The target was the RNA-binding protein KhpA from Bacteria candidate phyla.

Target sequence: MKDLLDYIVKSLASKPDAVQITEETEGDTVNLSLSVAPEDMGMVIGKSGQTIRSIRKLLIARAMAENSNLRVNLNLVEVK

Starting antibody Fv, with heavy and light chains each numbered sequentially: VH: EVQLVQSGAEVKKPGASVKVSCKASGYTFTSFAMHWVRQAPGQGLEWIGGIYPGDGDTIYRRKFQGRVTMTADTSTSTVYMELSSLRSEDTAVYYCARGFHNFFGYWGQGTLVTVSS VL: DVQVTQSPSSLSASVGDRVTITCRSSQSISNYPGDDPLSWYLHKPGKAPQLLIYEADSRESGVPDRFSGSGSGTDFTLTISSLQPEDFATYYCMQYYKGLYTFGQGTKVEIK

Predicted structure:
């Protein structure tokens, strides 16, 4: 999960070196916390959250392709 | 810290227009949508619409389409909402709120707009 | 258009009571399993609304543990496990669906 998210976000970010991802699994839930440079927040979120939802959708699709029933939570952390 | 500071109270006559401002600070202004929500006396919260300051793109609830215009000034980090053809039922407190994903985490203090003849 | 109905419209309760407020959408607002864009707000007279819960069940930073959210699809619940004097307020759910934001009509919680 983390590797796919890292690839997608670094491909979009203007400052890929500022991208930080943590992955923690609790039971059947994978929690991904993502932080990006402040100027990349808008690109990652999208106007009404459409971009971040699409990223999460791809992560869920990857989990299904691996025959996992994991719930995927994607949390975008605002770092100032 | 994130702050949204709105312009002061307004008193208007029916048929006039009002323009309310919301000055943002403490975050990257162009990275987040700004929404407007109102509450008329004795009524619930009502979403009016939103603007994405990054490109000026707007979306309005159908009820307000044609009467509302939202704009953003990136040089002052300020969003404006203009409501025209005012009626008495437009009397309300108007709030700006910063969108994050699909929820509103930060709100302005509110601006009372009173429409009376 | 997706509508949302909140119940009850008002209630009276004592300090320490468990309070449950429901929000029902006219159709499912889930984007994917486990992705329900519904949030809960507290609104006190003379103050701006305050975010309590987002994504159906995630508590906003600084919100007391007595507030919790649950539900998915069409049916959502806000629970206050032990009502405190400062919790008298009007509570709103808000849904996001296909670009549009819609508030429930509100639930006024009065302290006896």
């Amino acid at each position: 999960m983390k590797d796919l998210l890292d690839y997608i976000v670094k491909s979009l970010a203007s400052k890929p070196d500022a991208v930080q991802i943590t992955e923690e699994t609790e039971g059947d839930t994978v929690n991904l916390s993502l932080s990006v440079a402040p100027e990349d927040m808008g690109m990652v979120i999208g106007k009404s959250g459409q971009t971040i939802r699409s990223i999460r959708k791809l992560l869920i699709a990857r989990a299904m392709a691996e025959n996992s029933n994991l719930r995927v939570n994607l949390n975008l952390v605002e770092v100032k | 810290e994130v702050q949204l500071v709105q312009s002061g109270a307004e008193v208007k006559k029916p048929g006039a227009s009002v323009k309310v401002s919301c000055k943002a600070s403490g975050y990257t202004f162009t990275s987040f949508a700004m929404h407007w929500v109102r509450q008329a006396p004795g009524q619930g919260l009502e979403w009016i619409g939103g603007i994405y300051p990054g490109d000026g793109d707007t979306i309005y609830r159908r009820k307000f389409q044609g009467r509302v215009t939202m704009t953003a000034d990136t040089s002052t980090s300020t969003v404006y909402m203009e409501l025209s053809s005012l009626r008495s039922e437009d009397t309300a407190v108007y709030y700006c709120a910063r969108g994050f994903h699909n929820f509103f985490g930060y709100w302005g203090q509110g601006t009372l707009v009173t429409v009376s003849s | 258009d997706v509508q949302v109905t909140q119940s009850p419209s008002s209630l009276s309760a004592s300090v320490g009571d468990r309070v449950t407020i429901t929000c029902r959408s006219s159709q499912s607002i889930s984007n994917y399993p486990g992705d329900d864009p519904l949030s809960w707000y507290l609104h006190k007279p003379g103050k701006a609304p305050q975010l309590l819960i987002y994504e159906a069940d995630s508590r906003e930073s600084g919100v007391p543990d007595r507030f919790s959210g649950s539900g998915s699809g069409t049916d959502f619940t806000l629970t206050i496990s032990s009502l405190q004097p400062e919790d008298f307020a009007t509570y709103y759910c808000m849904q996001y669906y296909k670009g549009l934001y819609t508030f429930g009509q509100g639930t006024k919680v009065e302290i006896k």

All structures and binding changes described here were computed predictions, not measurements.

## Mutant 1: heavy Y52V + D57I

Heavy Tyr52 and Asp57 both lay against target Lys47, the aspartate forming a salt bridge. Carrying Y52V + D57I, the antibody was predicted to bind far more weakly than its parent, the starting design, which was kept. The mutant could not be placed reliably, but removing both a ring and a negative charge probably left the lysine poorly held.

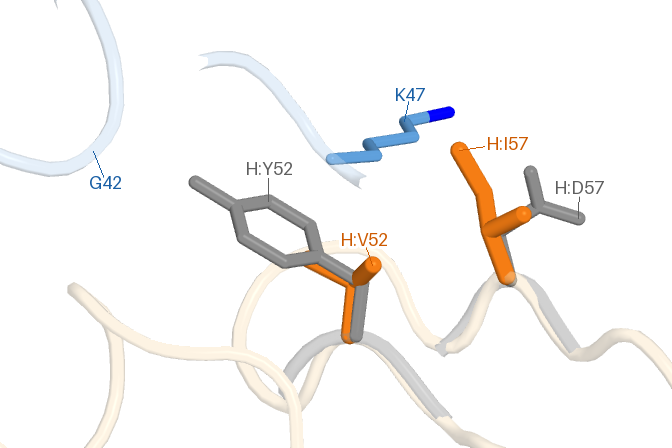
Heavy Y52V + D57I laid onto the parent's pose, with old side chains gray, new ones orange, and target Gly42 and Lys47 blue. Dashes in these pictures mark polar contacts in a single prediction; some don't hold up in repeat predictions, and the text doesn't count them.

## Mutant 2: heavy H101L + light Y96E

Heavy His101 touched target Ile52, and light Tyr96 touched target Ser48. For predicted binding, the pair was highly beneficial, and this mutant became the parent.

Leu101 met target Ile45, while Glu96 kept the Ser48 contact and formed a salt bridge with target Arg53. Elsewhere, heavy Thr28 reached target Pro38 and light Tyr101 hydrogen-bonded to Ser48, although light Asp35 lost its bridge to target Arg56. An aliphatic side chain beside isoleucine and an acid beside arginine were both plausible sources of the gain.

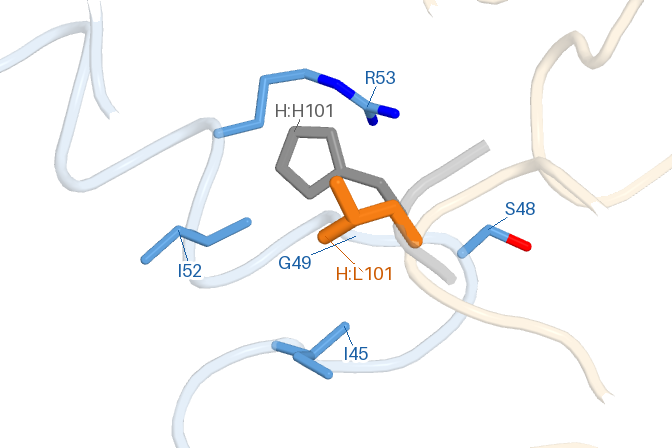
Heavy H101L among target Ile45, Gly49, Ile52 and Arg53.

## Mutant 3: heavy T28L + light G99Q

The substitutions replaced heavy Thr28, which rested on target Pro38, and light Gly99, which grazed target Ser48. Predicted affinity improved, and both were carried forward. Leu28 covered target Pro38 and Glu39, whereas Gln99 only brushed target Lys47 and Ser48. Heavy Leu101 also gained contact with target Gly49. The larger leucine at heavy 28 may have buried more surface, though its effect was not isolated.

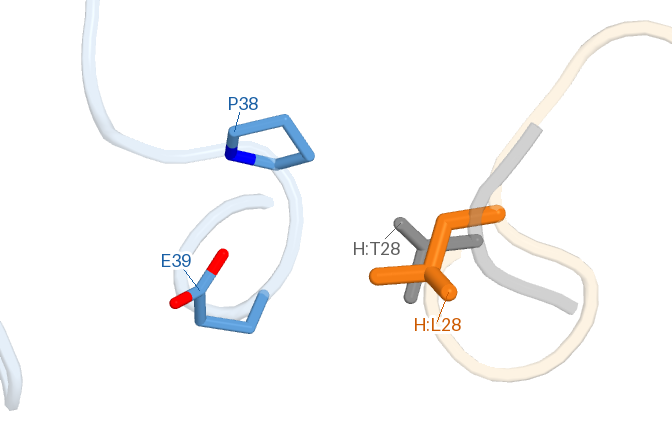
Heavy T28L beside target Pro38 and Glu39.

## Mutant 4: light D35W + D57Y

Light Asp35 formed a salt bridge with target Arg53, and light Asp57 scarcely reached target Arg71. With D35W + D57Y, the modelled interaction was much weaker than the parent's, and the pair was dropped. Trp35 lay against target Ile52, Arg53 and Arg56, while Tyr57 found no lasting partner. Added bulk apparently could not replace two negative charges facing an arginine-rich surface.

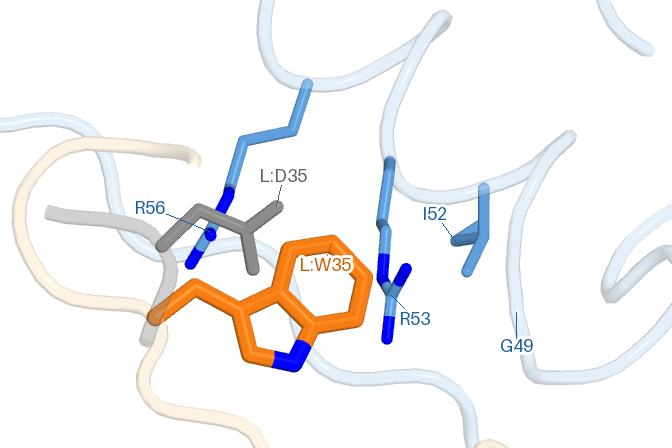
Light D35W near target Ile52, Arg53 and Arg56.

## Mutant 5: light Y32H + Q99I

Light Tyr32 spanned target Arg53, Lys57 and Ile60, hydrogen-bonding to Arg56 and the Arg53 backbone. Light Gln99 skimmed target Lys47 and Ser48. For computed binding, the substitutions were very harmful, so the parent stayed. Ile99 contacted target Lys47, Ser48 and Gln50, but His32 held only Arg56. The smaller ring's lost reach, or a nonpolar isoleucine among polar neighbours, could have been responsible.

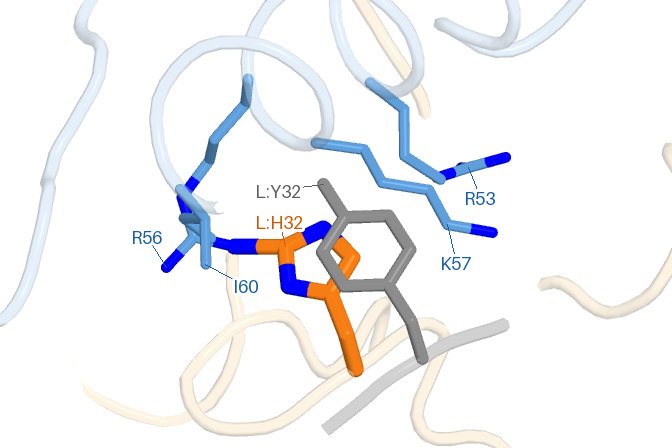
Light Y32H with target Arg53, Arg56, Lys57 and Ile60.

## Mutant 6: heavy S31D + L101Y

This mutant altered heavy Ser31, hydrogen-bonded to the backbone of target Pro38, and heavy Leu101, seated against target Ile45, Gly49 and Ile52. Predicted affinity worsened sharply, and neither substitution was kept. Asp31 bonded to the backbone of target Gly42 instead, and Tyr101 touched target Ile52 and Arg53. Heavy Tyr52 and light Tyr32 each lost a hydrogen bond, suggesting that the bulky new ring may have unsettled the surrounding interface.

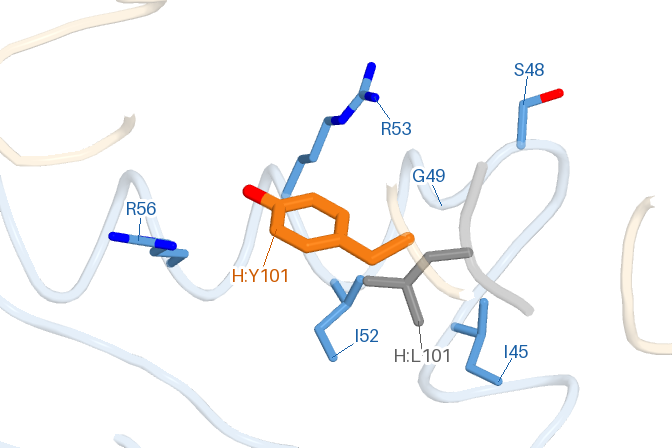
Heavy L101Y among target Ile45, Gly49, Ile52 and Arg53.

## Mutant 7: heavy Y52K + L101H

Heavy Tyr52 leaned on target Lys47 and hydrogen-bonded to the Ser48 backbone, while heavy Leu101 occupied the target's Ile45, Gly49 and Ile52 patch. Carrying Y52K + L101H, the antibody was expected to bind far more weakly than the parent, which remained. No dependable pose emerged. Likely liabilities were a positive charge beside Lys47 and the return of polar histidine to a nonpolar patch.

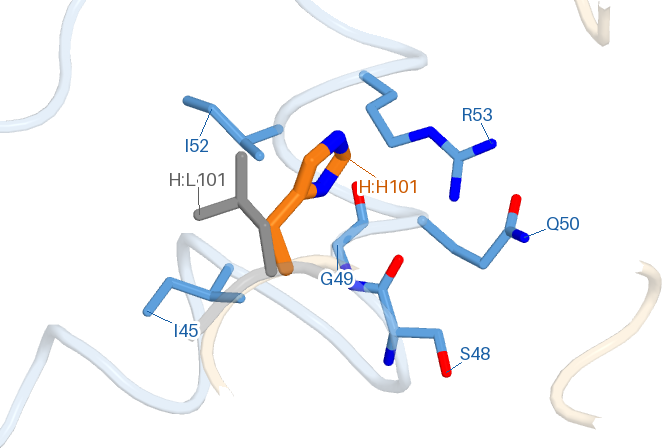
Heavy L101H laid onto the parent's pose near target Ile45, Gly49 and Ile52.

## Mutant 8: light Y32D + Y101H

Light Tyr32 engaged target Arg53, Arg56, Lys57 and Ile60, and light Tyr101 hydrogen-bonded to target Ser48. The pair was harmful to predicted binding and was set aside. Asp32 formed a salt bridge with Arg56 and still touched Lys57, but His101 made no stable contact. The new charge pair probably did not repay what the two tyrosines had supplied.

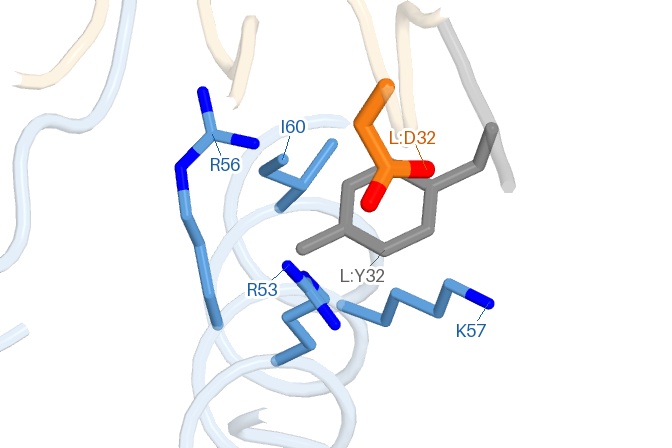
Light Y32D facing target Arg53, Arg56, Lys57 and Ile60.

## Mutant 9: heavy F100V + light E96T

The substitutions removed heavy Phe100, which sat against target Met41 and Leu76, and light Glu96, which touched target Ser48 and paired with Arg53. Computed affinity fell steeply, leaving the parent unchanged. The pose was too uncertain to assign contacts. Valine lacks phenylalanine's reach and threonine lacks glutamate's charge, so a hydrophobic anchor and a salt bridge may have gone together.

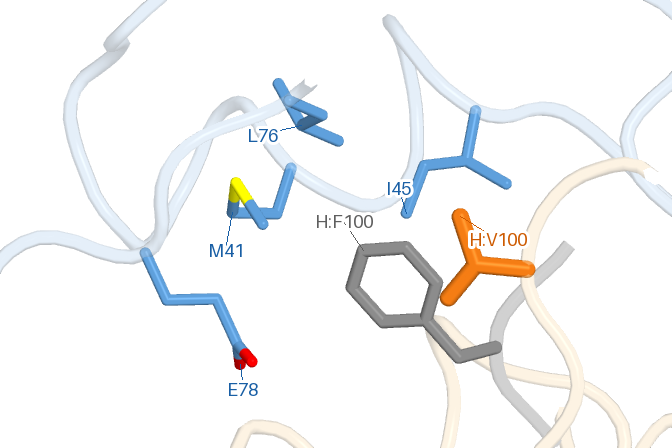
Heavy F100V with target Met41, Ile45, Leu76 and Glu78.

## Mutant 10: heavy Y52L + light Y101W

Both tyrosines hydrogen-bonded to target Ser48, and heavy Tyr52 also flanked target Lys47. With both replaced, the predicted interaction was far weaker, and the parent was retained. Leu52 touched Ser48 without a hydrogen bond, and Trp101 had no steady partner. The antibody shifted, taking heavy Leu28 and Ser31 off target Pro38. The two hydroxyl groups may have helped fix its orientation.

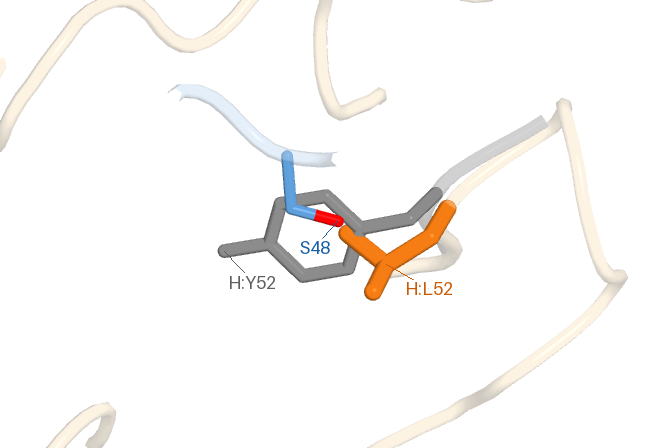
Heavy Y52L beside target Ser48, with the parent laid onto the mutant's pose.

## Mutant 11: heavy G105P + light Q99H

Heavy Gly105 had no lasting target contact, and light Gln99 lay at the fringe of target Lys47 and Ser48. For modelled binding, the pair was beneficial, and this mutant became the parent.

His99 rested against Lys47 and hydrogen-bonded to target Ser48 and Gln50, while heavy Asn102 also reached Ser48. A compact ring able to form hydrogen bonds seemed well suited to this polar site. Pro105 still did not engage the target, but it may have contributed by stiffening CDR-H3.

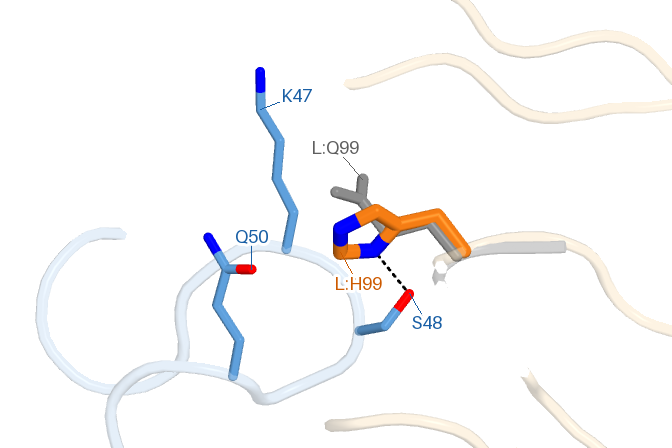
Light Q99H with target Lys47, Ser48 and Gln50.

## Mutant 12: heavy S31Y + light Y32W

Larger residues replaced heavy Ser31, bonded to the backbone of target Pro38, and light Tyr32, which held target Arg53, Arg56 and Lys57. Expected affinity worsened greatly, and the mutant was discarded. In a shifted pose, Tyr31 met target Gly42, Ile45 and Gly46, and Trp32 met target Lys57 and Ile60. Neither kept its predecessor's hydrogen bonding, and heavy Leu28 left target Pro38 and Glu39. The extra bulk may have forced a poorer fit.

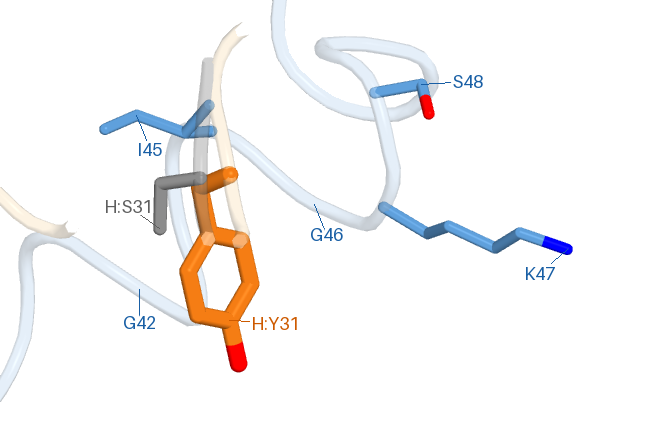
Heavy S31Y near target Gly42, Ile45 and Gly46, with the parent laid onto the mutant's pose.

## Mutant 13: heavy Y52S + light P37D

Heavy Tyr52 held target Lys47 and Ser48, whereas light Pro37 only grazed target Arg53. Carrying these substitutions, the antibody was predicted to bind much more weakly than the parent, which stayed. Asp37 gained a salt bridge to Arg53, but Ser52 lost steady contact, and heavy Asp55 lost its bridge to Lys47. The tyrosine ring had probably helped position that lysine for its acidic partners.

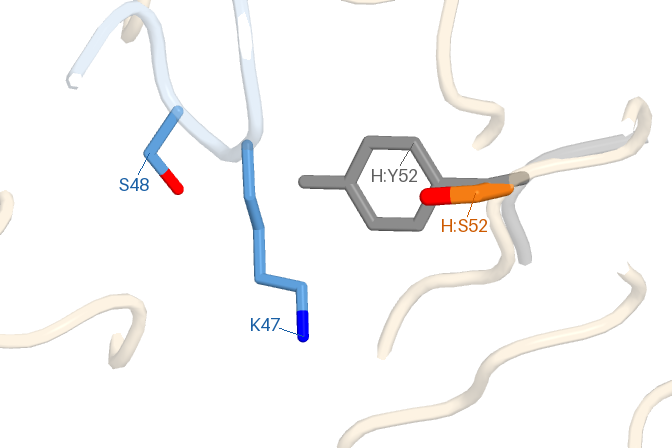
Heavy Y52S beside target Lys47 and Ser48.

## Mutant 14: light G34Y + P37E

Light Gly34 hydrogen-bonded through its backbone to target Arg56, and light Pro37 made marginal contact with target Arg53. The pair harmed predicted binding and was not kept. Tyr34 preserved the backbone bond and reached target Ile60 and Arg71, while Glu37 formed a salt bridge with Arg53. However, light Tyr32 lost its hydrogen bonds to Arg53 and Arg56, so the new contacts may have displaced more valuable ones.

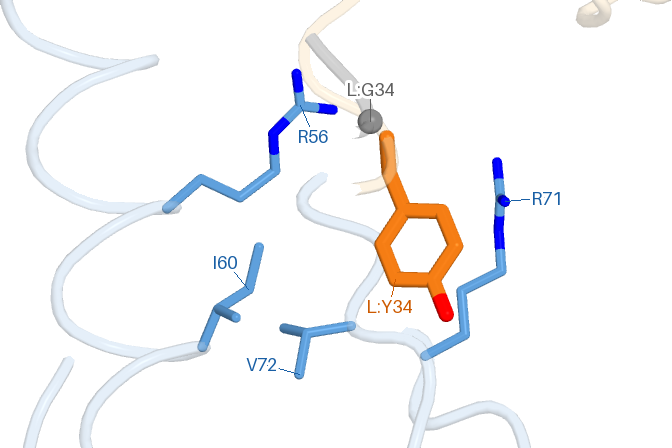
Light G34Y with target Arg56, Ile60, Arg71 and Val72.

## Mutant 15: heavy Y52D + light Y32W

This mutant replaced heavy Tyr52, on target Lys47 and Ser48, and light Tyr32, on target Arg53, Arg56 and Lys57. Predicted affinity dropped sharply, and the parent stood. Asp52 hardly reached Lys47 despite its complementary charge, and Trp32 only brushed target Ile60. Neither a short acid nor a larger ring appeared to reproduce tyrosine's combination of shape and hydrogen bonding.

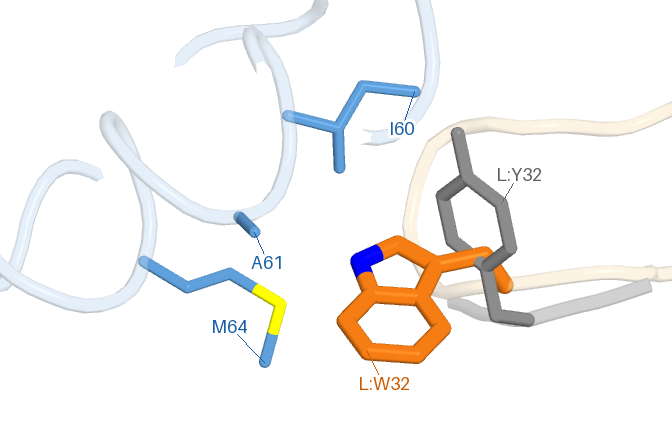
Light Y32W near target Ile60, Ala61 and Met64, with the parent laid onto the mutant's pose.

## What the predictions favored

The best design overall was mutant 11, predicted to bind far better than the start. Relative to the start, it carried heavy T28L + H101L + G105P and light Y96E + G99H.

Final sequence: VH: EVQLVQSGAEVKKPGASVKVSCKASGYLFTSFAMHWVRQAPGQGLEWIGGIYPGDGDTIYRRKFQGRVTMTADTSTSTVYMELSSLRSEDTAVYYCARGFLNFFPYWGQGTLVTVSS VL: DVQVTQSPSSLSASVGDRVTITCRSSQSISNYPGDDPLSWYLHKPGKAPQLLIYEADSRESGVPDRFSGSGSGTDFTLTISSLQPEDFATYYCMQEYKHLYTFGQGTKVEIK

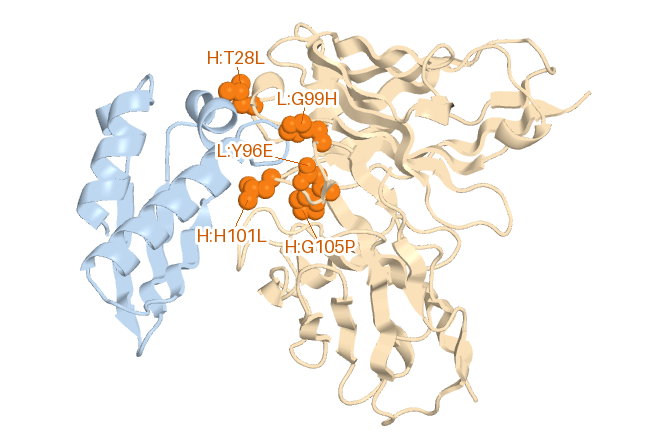
The whole final complex, with the target pale blue, the antibody pale orange, and side chains that differ from the start as orange spheres.

Because substitutions came in pairs, preferences at single positions remained inferences. Along the target's nonpolar surface, the predictions favored hydrophobic side chains: heavy Leu28 on Pro38, heavy Phe32 and Phe100 on Met41 and Ile45, and aliphatic heavy Leu101 on Ile45, Gly49 and Ile52.

Around target Lys47 and Ser48, they favored hydrogen-bonding rings, namely heavy Tyr52, light His99 and light Tyr101, with heavy Asp55 and Asp57 balancing the lysine's charge. The target's basic helix was best met by light Tyr32, with the acids light Asp35 and Glu96 pairing with Arg53. Heavy Arg98 supplied the opposite pairing with target Glu78.

The predictions disfavored mutants that replaced heavy Tyr52 or light Tyr32, shrank heavy Phe100, put a ring at heavy 101, removed salt-bridging acids, or added bulk at heavy Ser31 or light Gly34. New contacts generally did not pay when the hydrogen bonds of those two tyrosines were lost.